# Side-chain chemistry of a minibinder against a phenol hydroxylase small component

A protein surface rich in charged residues poses a chemical problem: a binder must pair with those charges in competition with water while covering the nonpolar patches between them. The site examined here, on the phenol hydroxylase small component from Sulfolobaceae, mixes lysines, arginines and acidic residues with exposed hydrophobic side chains. The binder has 75 residues and faces the site with two helices.

Target sequence: MAEVIKSIMRKFPLGVAIVTTNWKGELVGMTVNTFNSLSLNPPLVSFFADRMKGNDIPYKESKYFVVNFTDNEELFNIFALKPVKERFREIKYKEGIGGCPILYDSYAYIEAKLYDTIDVGDHSIIVGEVIDGYQIRDNFTPLVYMNRKYYKLSSL

Starting binder sequence: NVEIIEEYIEDLEDDLAEAQYNLAVALKDVKEKGYVPEYQVEYIARQKNYIKYLKKEIKEAKKRLEEEKARRARQ

All structures and outcomes here are computed by structure prediction, and none is measured. Each design is built from the best design so far and compared with it. Mutations always refer to the binder.

## Helix 2 and the start of helix 1

Once I58L is introduced, the binder is predicted to hold the target about as before. Neither isoleucine nor leucine at this helix 2 position makes steady contact with the target, so the exchange of isomers has little to act on. Ile58 stays.

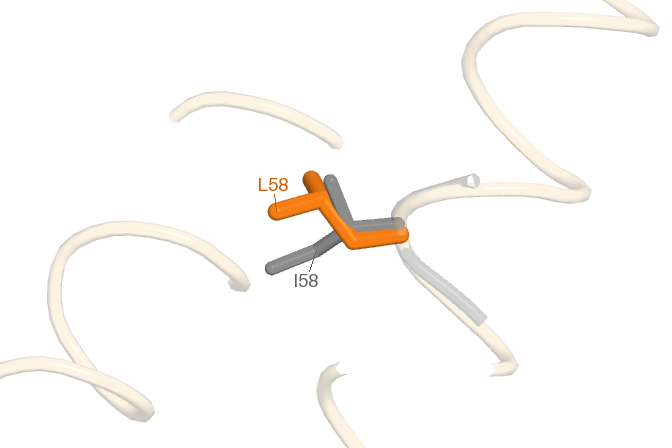
Close-up of I58L, with the old side chain gray and the new one orange; target residues, blue in these close-ups, are too distant to appear here. Each close-up shows one of several predicted models, with close polar atoms joined by dashes; the text counts only contacts that most of the models share.

Relative to the starting design, E7R/Y8R/E18D weakens the predicted association. In helix 1, Glu7 forms a salt bridge with target Arg10, whereas Arg7 brings positive charge near target Arg10 and Arg148. Arg8 pairs with target Glu3 but sits near target Lys6, and position 18 remains marginal. Repulsion is a plausible cause, although the mutations are not separated, and all are discarded.

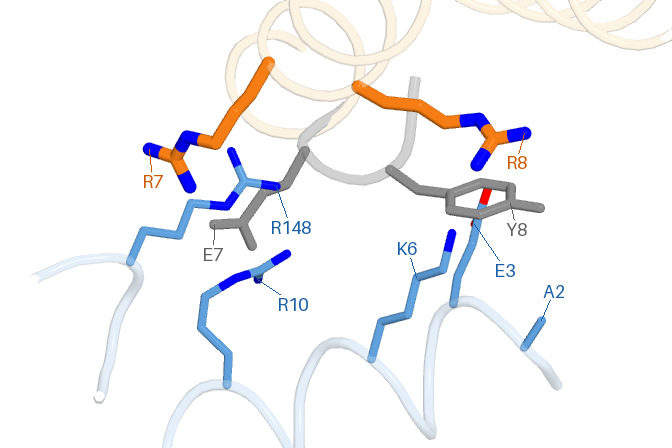
Close-up of Y8R and E7R with target Ala2, Glu3, Lys6, Arg10 and Arg148.

For Y50L, the predicted outcome is essentially no change in affinity. Leucine packs against target Met52 and Lys53 from helix 2, as tyrosine does, and binder Asp15 and Glu18 gain salt bridges to that lysine. The aromatic ring appears replaceable by another sizeable nonpolar group, but with no advantage Tyr50 is retained.

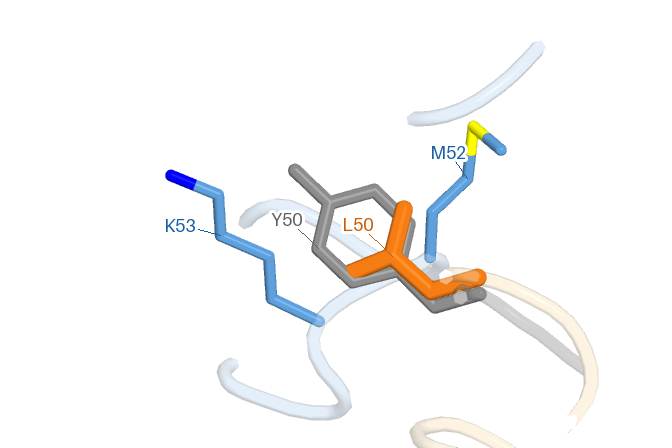
Close-up of Y50L with target Met52 and Lys53.

With the starting design as the baseline, Y8R alone lowers predicted affinity. Tyr8 lies against target Ala2, Glu3 and Lys6, while arginine engages only Glu3, through packing and a salt bridge. Binder Glu42 also comes near the like charge of target Glu61. A long cationic side chain may be poorly suited to this basic neighborhood despite its new ion pair, and it is not kept.

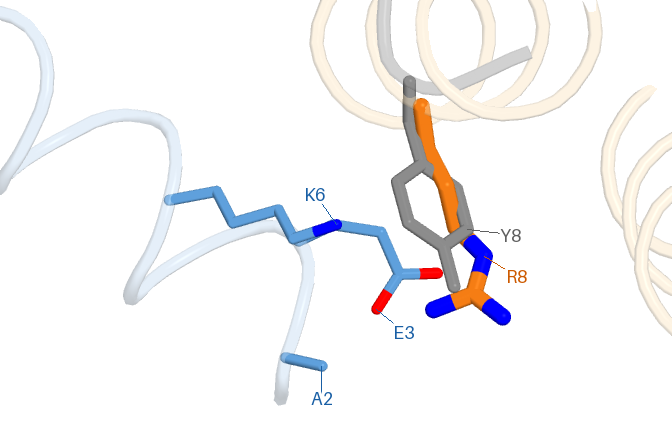
Close-up of Y8R with target Ala2, Glu3 and Lys6.

With R64E, the modelled hold on the target is about unchanged. Arg64, late in helix 2, forms a salt bridge with target Glu3, and glutamate turns this into a like-charge approach. Tolerance of the reversal suggests that the pair contributes little, as is common for ion pairs exposed to water. Arg64 remains.

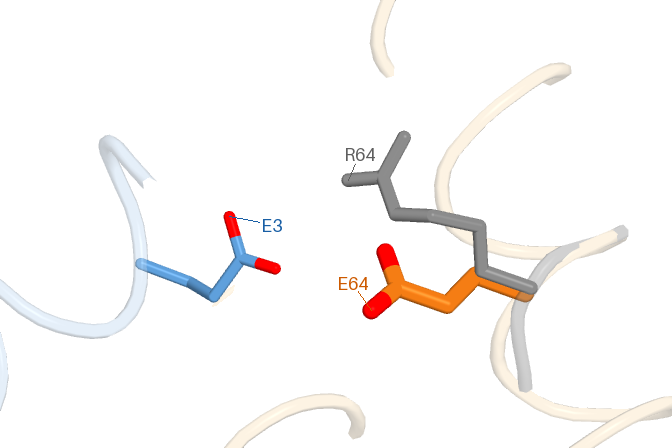
Close-up of R64E with target Glu3.

## The middle of the interface and the amino-terminal edge

Once E18I/Y21E/Q40E is introduced, the binder is predicted to bind more tightly. In helix 2, Gln40 only grazes target Lys85, whereas Glu40 packs against it and forms a salt bridge. In helix 1, Ile18 lightly touches target Leu81, and Glu21 keeps the tyrosine's packing on target Pro83 but trades a hydrogen bond to target Glu86 for a like-charge approach.

Elsewhere, binder Asp14 and Asp15 gain salt bridges to target Arg148 and Lys6, respectively, and binder Asn22 hydrogen-bonds to the backbone of target Val84. The Lys85 pairing is an appealing explanation, but no mutation can be credited alone. All three are carried forward in what becomes the best design so far.

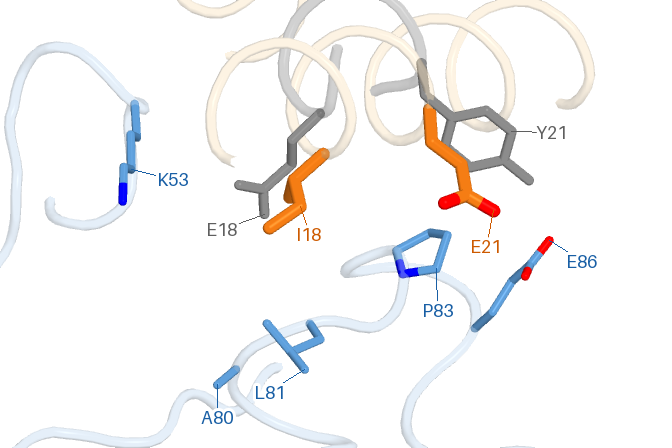
Close-up of Y21E and E18I with target Lys53, Ala80, Leu81, Pro83 and Glu86.

Relative to this new background, I58L does not appreciably alter the predicted association. Position 58 again has no steady target contact with either side chain, and isoleucine stays.

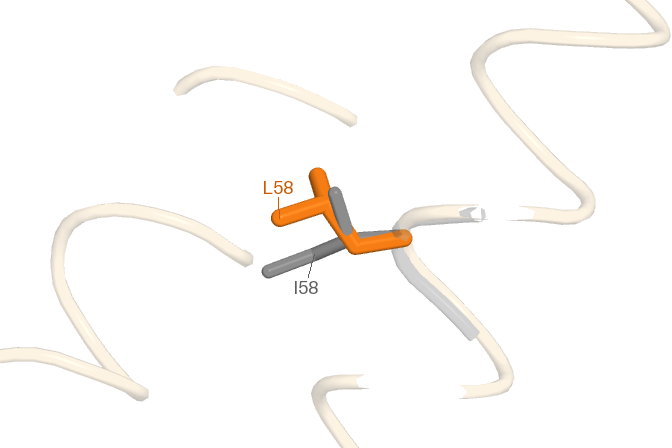
Close-up of I58L, with no target residue near enough to be drawn.

For E7K/Y8Q/E21L, the predicted outcome is little change in affinity. Lys7 gives up the salt bridge to target Arg10, Gln8 packs on and hydrogen-bonds to target Glu3, and Leu21 covers target Pro83 without placing an acid beside target Glu86. Binder Ile4 and Asp14 also lose contacts. Gains and losses may cancel, and the set is not adopted.

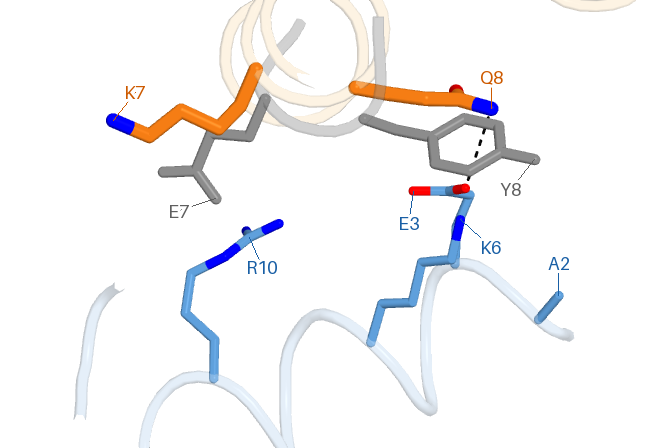
Close-up of Y8Q and E7K with target Ala2, Glu3, Lys6 and Arg10.

With the best design so far as the baseline, Y8A raises predicted affinity. Alanine keeps only the packing on target Glu3, so its own contacts do not explain the gain. Farther away, binder Asn22 and Tyr39 gain packing on target Pro83 and Lys24, respectively, while some other contacts lapse. A small, helix-favoring residue may let the binder seat better than tyrosine or arginine allows. Ala8 is carried forward.

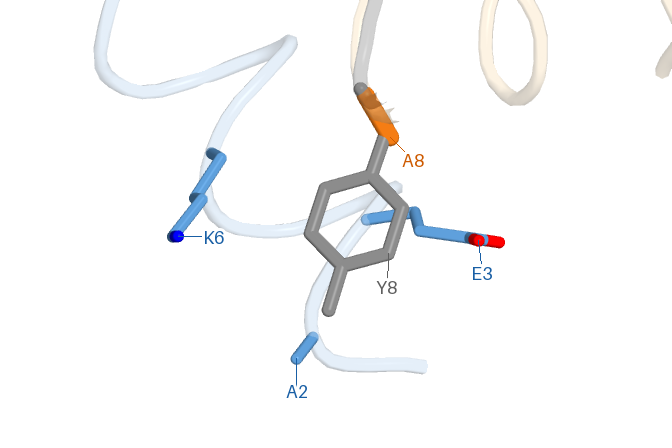
Close-up of Y8A with target Ala2, Glu3 and Lys6.

## Around target Lys85 and Met52

With E40R/A61E/R64L, the modelled hold on the target loosens greatly. Arg40 pairs with target Glu26 in place of Lys85, and binder Asp29 loses its packing on that lysine. Glu61 and Leu64 of the binder make no steady target contact, which ends the salt bridge to target Glu3. Because position 64 tolerates a charge reversal in the starting design, suspicion falls more on position 40, although it is not isolated. The set is discarded.

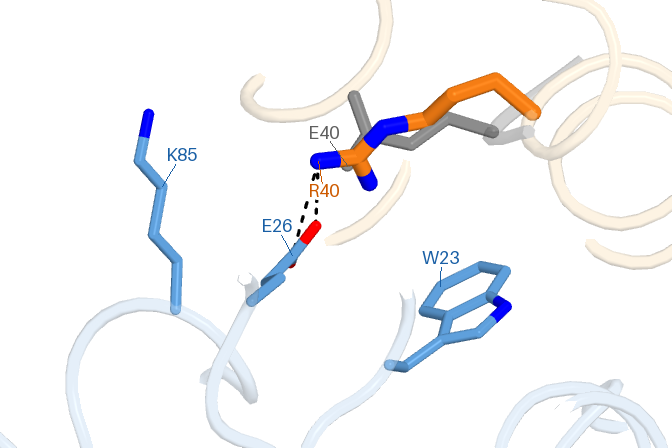
Close-up of E40R with target Trp23, Glu26 and Lys85.

Once Y50A is introduced, the binder is predicted to bind far more loosely. Tyr50 covers target Met52 and Lys53, whereas alanine scarcely reaches the methionine. Binder Tyr43 also loses its packing on target Gly54, and new contacts elsewhere do not compensate. Together with the earlier tolerance of leucine, this suggests that position 50 needs nonpolar bulk. Tyr50 stays.

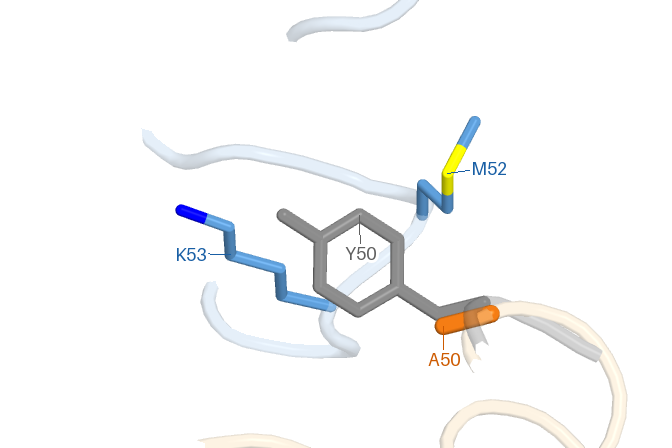
Close-up of Y50A with target Met52 and Lys53.

Relative to the best design so far, A26L strengthens the predicted association. Ala26 in helix 1 only brushes target Lys85, whereas leucine packs against it, and binder Tyr43 gains packing on target Val84. A lysine has a hydrocarbon stem below its charged tip, and leucine plausibly shields that stem while binder acids pair with the tip. Leu26 is carried forward.

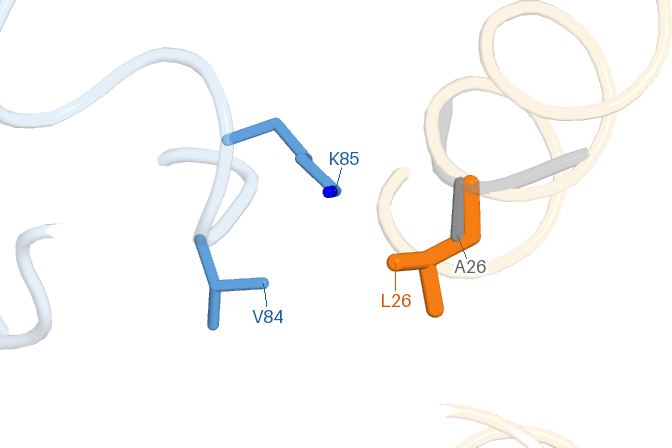
Close-up of A26L with target Val84 and Lys85.

## The target's Trp23 region, arginines and Lys53

For Y39F, the predicted outcome is no clear change in affinity. Tyr39 in helix 2 packs on target Trp23 and Lys24 and hydrogen-bonds to target Glu26. Phenylalanine loses that bond but packs on the same residues, so the hydroxyl appears dispensable. Tyrosine is retained.

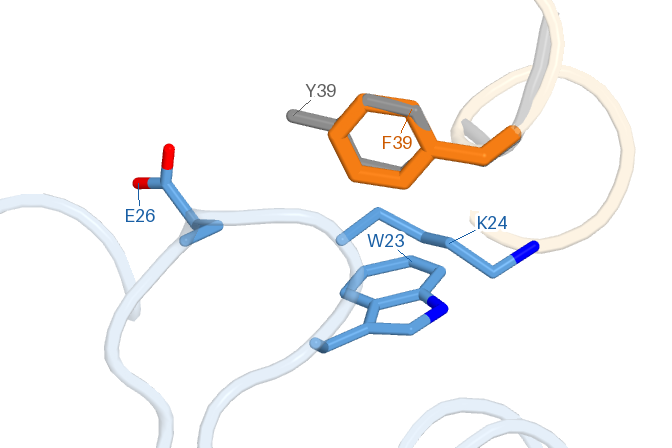
Close-up of Y39F with target Trp23, Lys24 and Glu26.

With the best design so far as the baseline, D11N/L26K/E40D sharply lowers predicted affinity. Neutral Asn11 in helix 1 loses the aspartate's salt bridges to target Arg10 and Arg148, and binder Glu7 loses its bridge to Arg10 too. Lys26 abandons target Lys85 to pair with target Glu26. Asp40, a methylene shorter than glutamate, no longer reaches Lys85. The arginines and the lysine lose partners together, so the loss cannot be apportioned, and none of the mutations is kept.

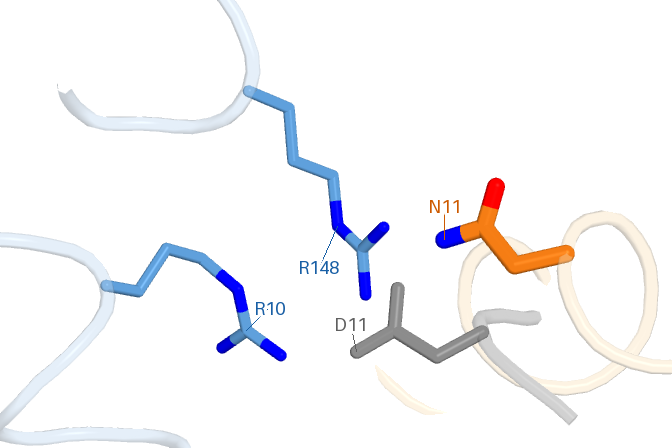
Close-up of D11N with target Arg10 and Arg148.

With Q47S, the modelled hold on the target is essentially unchanged. Gln47 in helix 2 hydrogen-bonds to the backbone of target Lys53, which the shorter serine hardly reaches. Either that bond adds little or new packing of binder Tyr43 on target Ile57 offsets its loss. Gln47 stays.

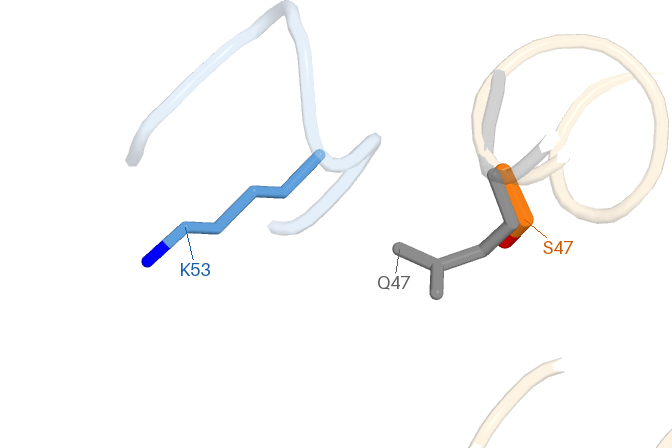
Close-up of Q47S with target Lys53.

## Nonpolar contacts along both helices

Once V25M/E40M/Q47V is introduced, the binder is predicted to bind more loosely. Val25 in helix 1 packs on target Pro83, Lys85 and Glu86, and methionine loses the lysine contact. Met40 lies against target Trp23 and cannot form the salt bridge to Lys85, while Val47 loses the backbone hydrogen bond. Since serine is tolerated at 47, reduced engagement of Lys85 is a reasonable but unproven cause. The set is discarded.

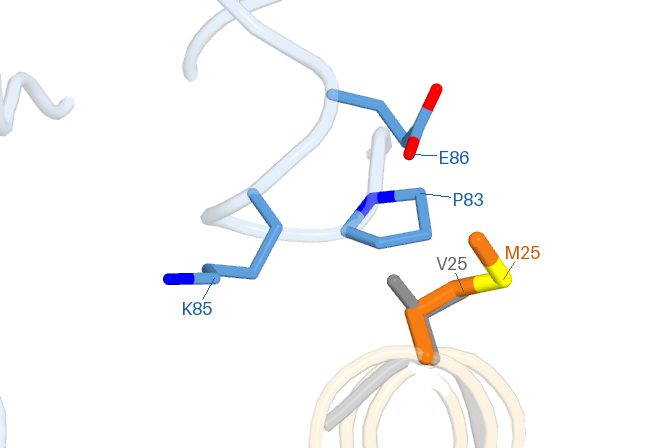
Close-up of V25M with target Pro83, Lys85 and Glu86.

Relative to the best design so far, I4M leaves the predicted association about the same. Near the start of helix 1, methionine extends the packing from target Glu3 to target Val4 and Ser7, while binder Glu10 loses a salt bridge to target Arg148. Broader contact at this edge brings no net benefit, and Ile4 remains.

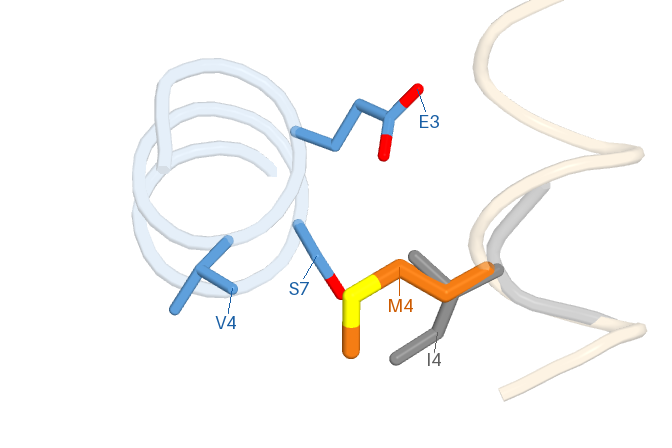
Close-up of I4M with target Glu3, Val4 and Ser7.

For I18L, the predicted outcome is no appreciable change in affinity. Ile18 packs on target Leu81 in this background, and leucine does likewise. The contact seems indifferent to where the side chain branches, and isoleucine stays.

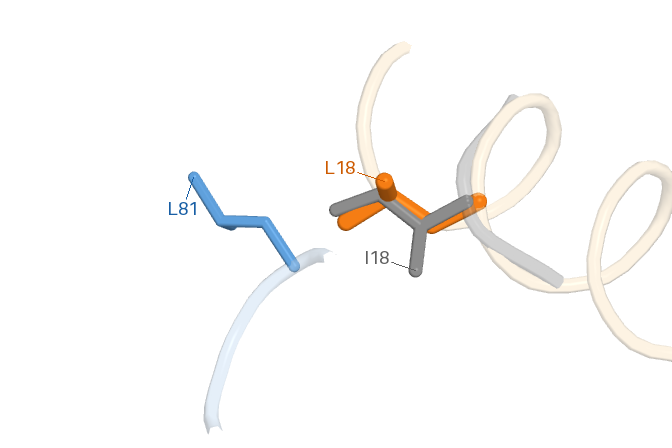
Close-up of I18L with target Leu81.

With the best design so far as the baseline, V25F/Y39E/Y50D lowers predicted affinity. Phe25, like methionine before it, loses contact with target Lys85. Glu39 still packs on target Trp23 and Lys24 but lacks the hydrogen bond to target Glu26. Asp50 touches target Met52 and replaces packing on target Lys53 with a salt bridge. Reduced nonpolar coverage may contribute, but the effects are not separable, and the set is not kept.

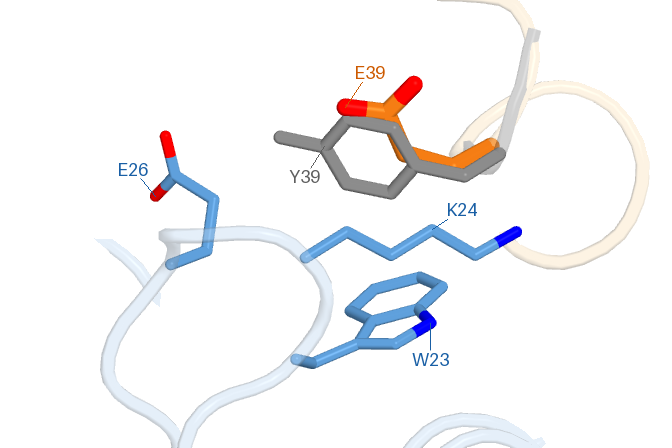
Close-up of Y39E with target Trp23, Lys24 and Glu26.

## The assembled interface

The best design overall carries Y8A/E18I/Y21E/A26L/Q40E. Its interface is modelled with confidence, and it is predicted to bind far better than the starting design.

Final binder sequence: NVEIIEEAIEDLEDDLAIAQENLAVLLKDVKEKGYVPEYEVEYIARQKNYIKYLKKEIKEAKKRLEEEKARRARQ

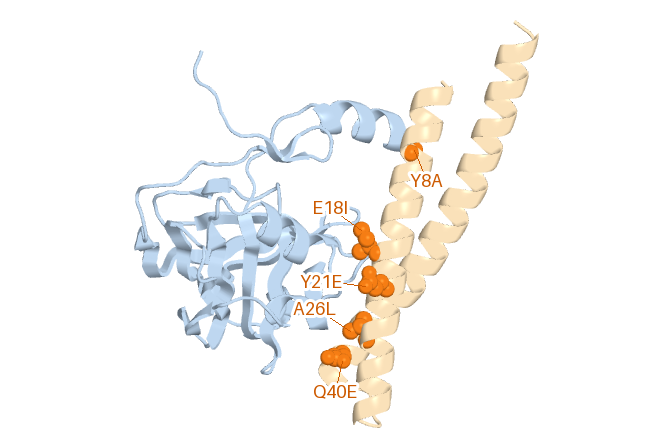
The final complex, with the target pale blue, the binder pale orange and side chains that differ from the start shown as orange spheres.

## What the site favors

The predictions favor a binder that surrounds target Lys85 with both nonpolar and acidic groups: Val25 and Leu26 for packing, Asp29 and Glu40 for salt bridges. Leu26 is supported by a single mutation. Every design that replaces Glu40 or enlarges Val25 fares worse, though always with other mutations present. Target Met52 and Lys53 call for a large hydrophobic residue at binder position 50, either tyrosine or leucine, and target Arg10 and Arg148 are met by binder acids at 7, 10, 11 and 14. At position 8, alanine is preferred.

Either aromatic residue tried at 39 suits target Trp23, and either isoleucine or leucine at 18 suits target Leu81. Binder Arg46 and Tyr43 also make substantial contact but are untested, while positions 4, 47, 58 and 64 tolerate the single mutations tried. The predictions argue against arginine at 8 and alanine at 50 and, less directly, against removing the acids that face the target's arginines or trading contact with target Lys85 for a salt bridge to target Glu26.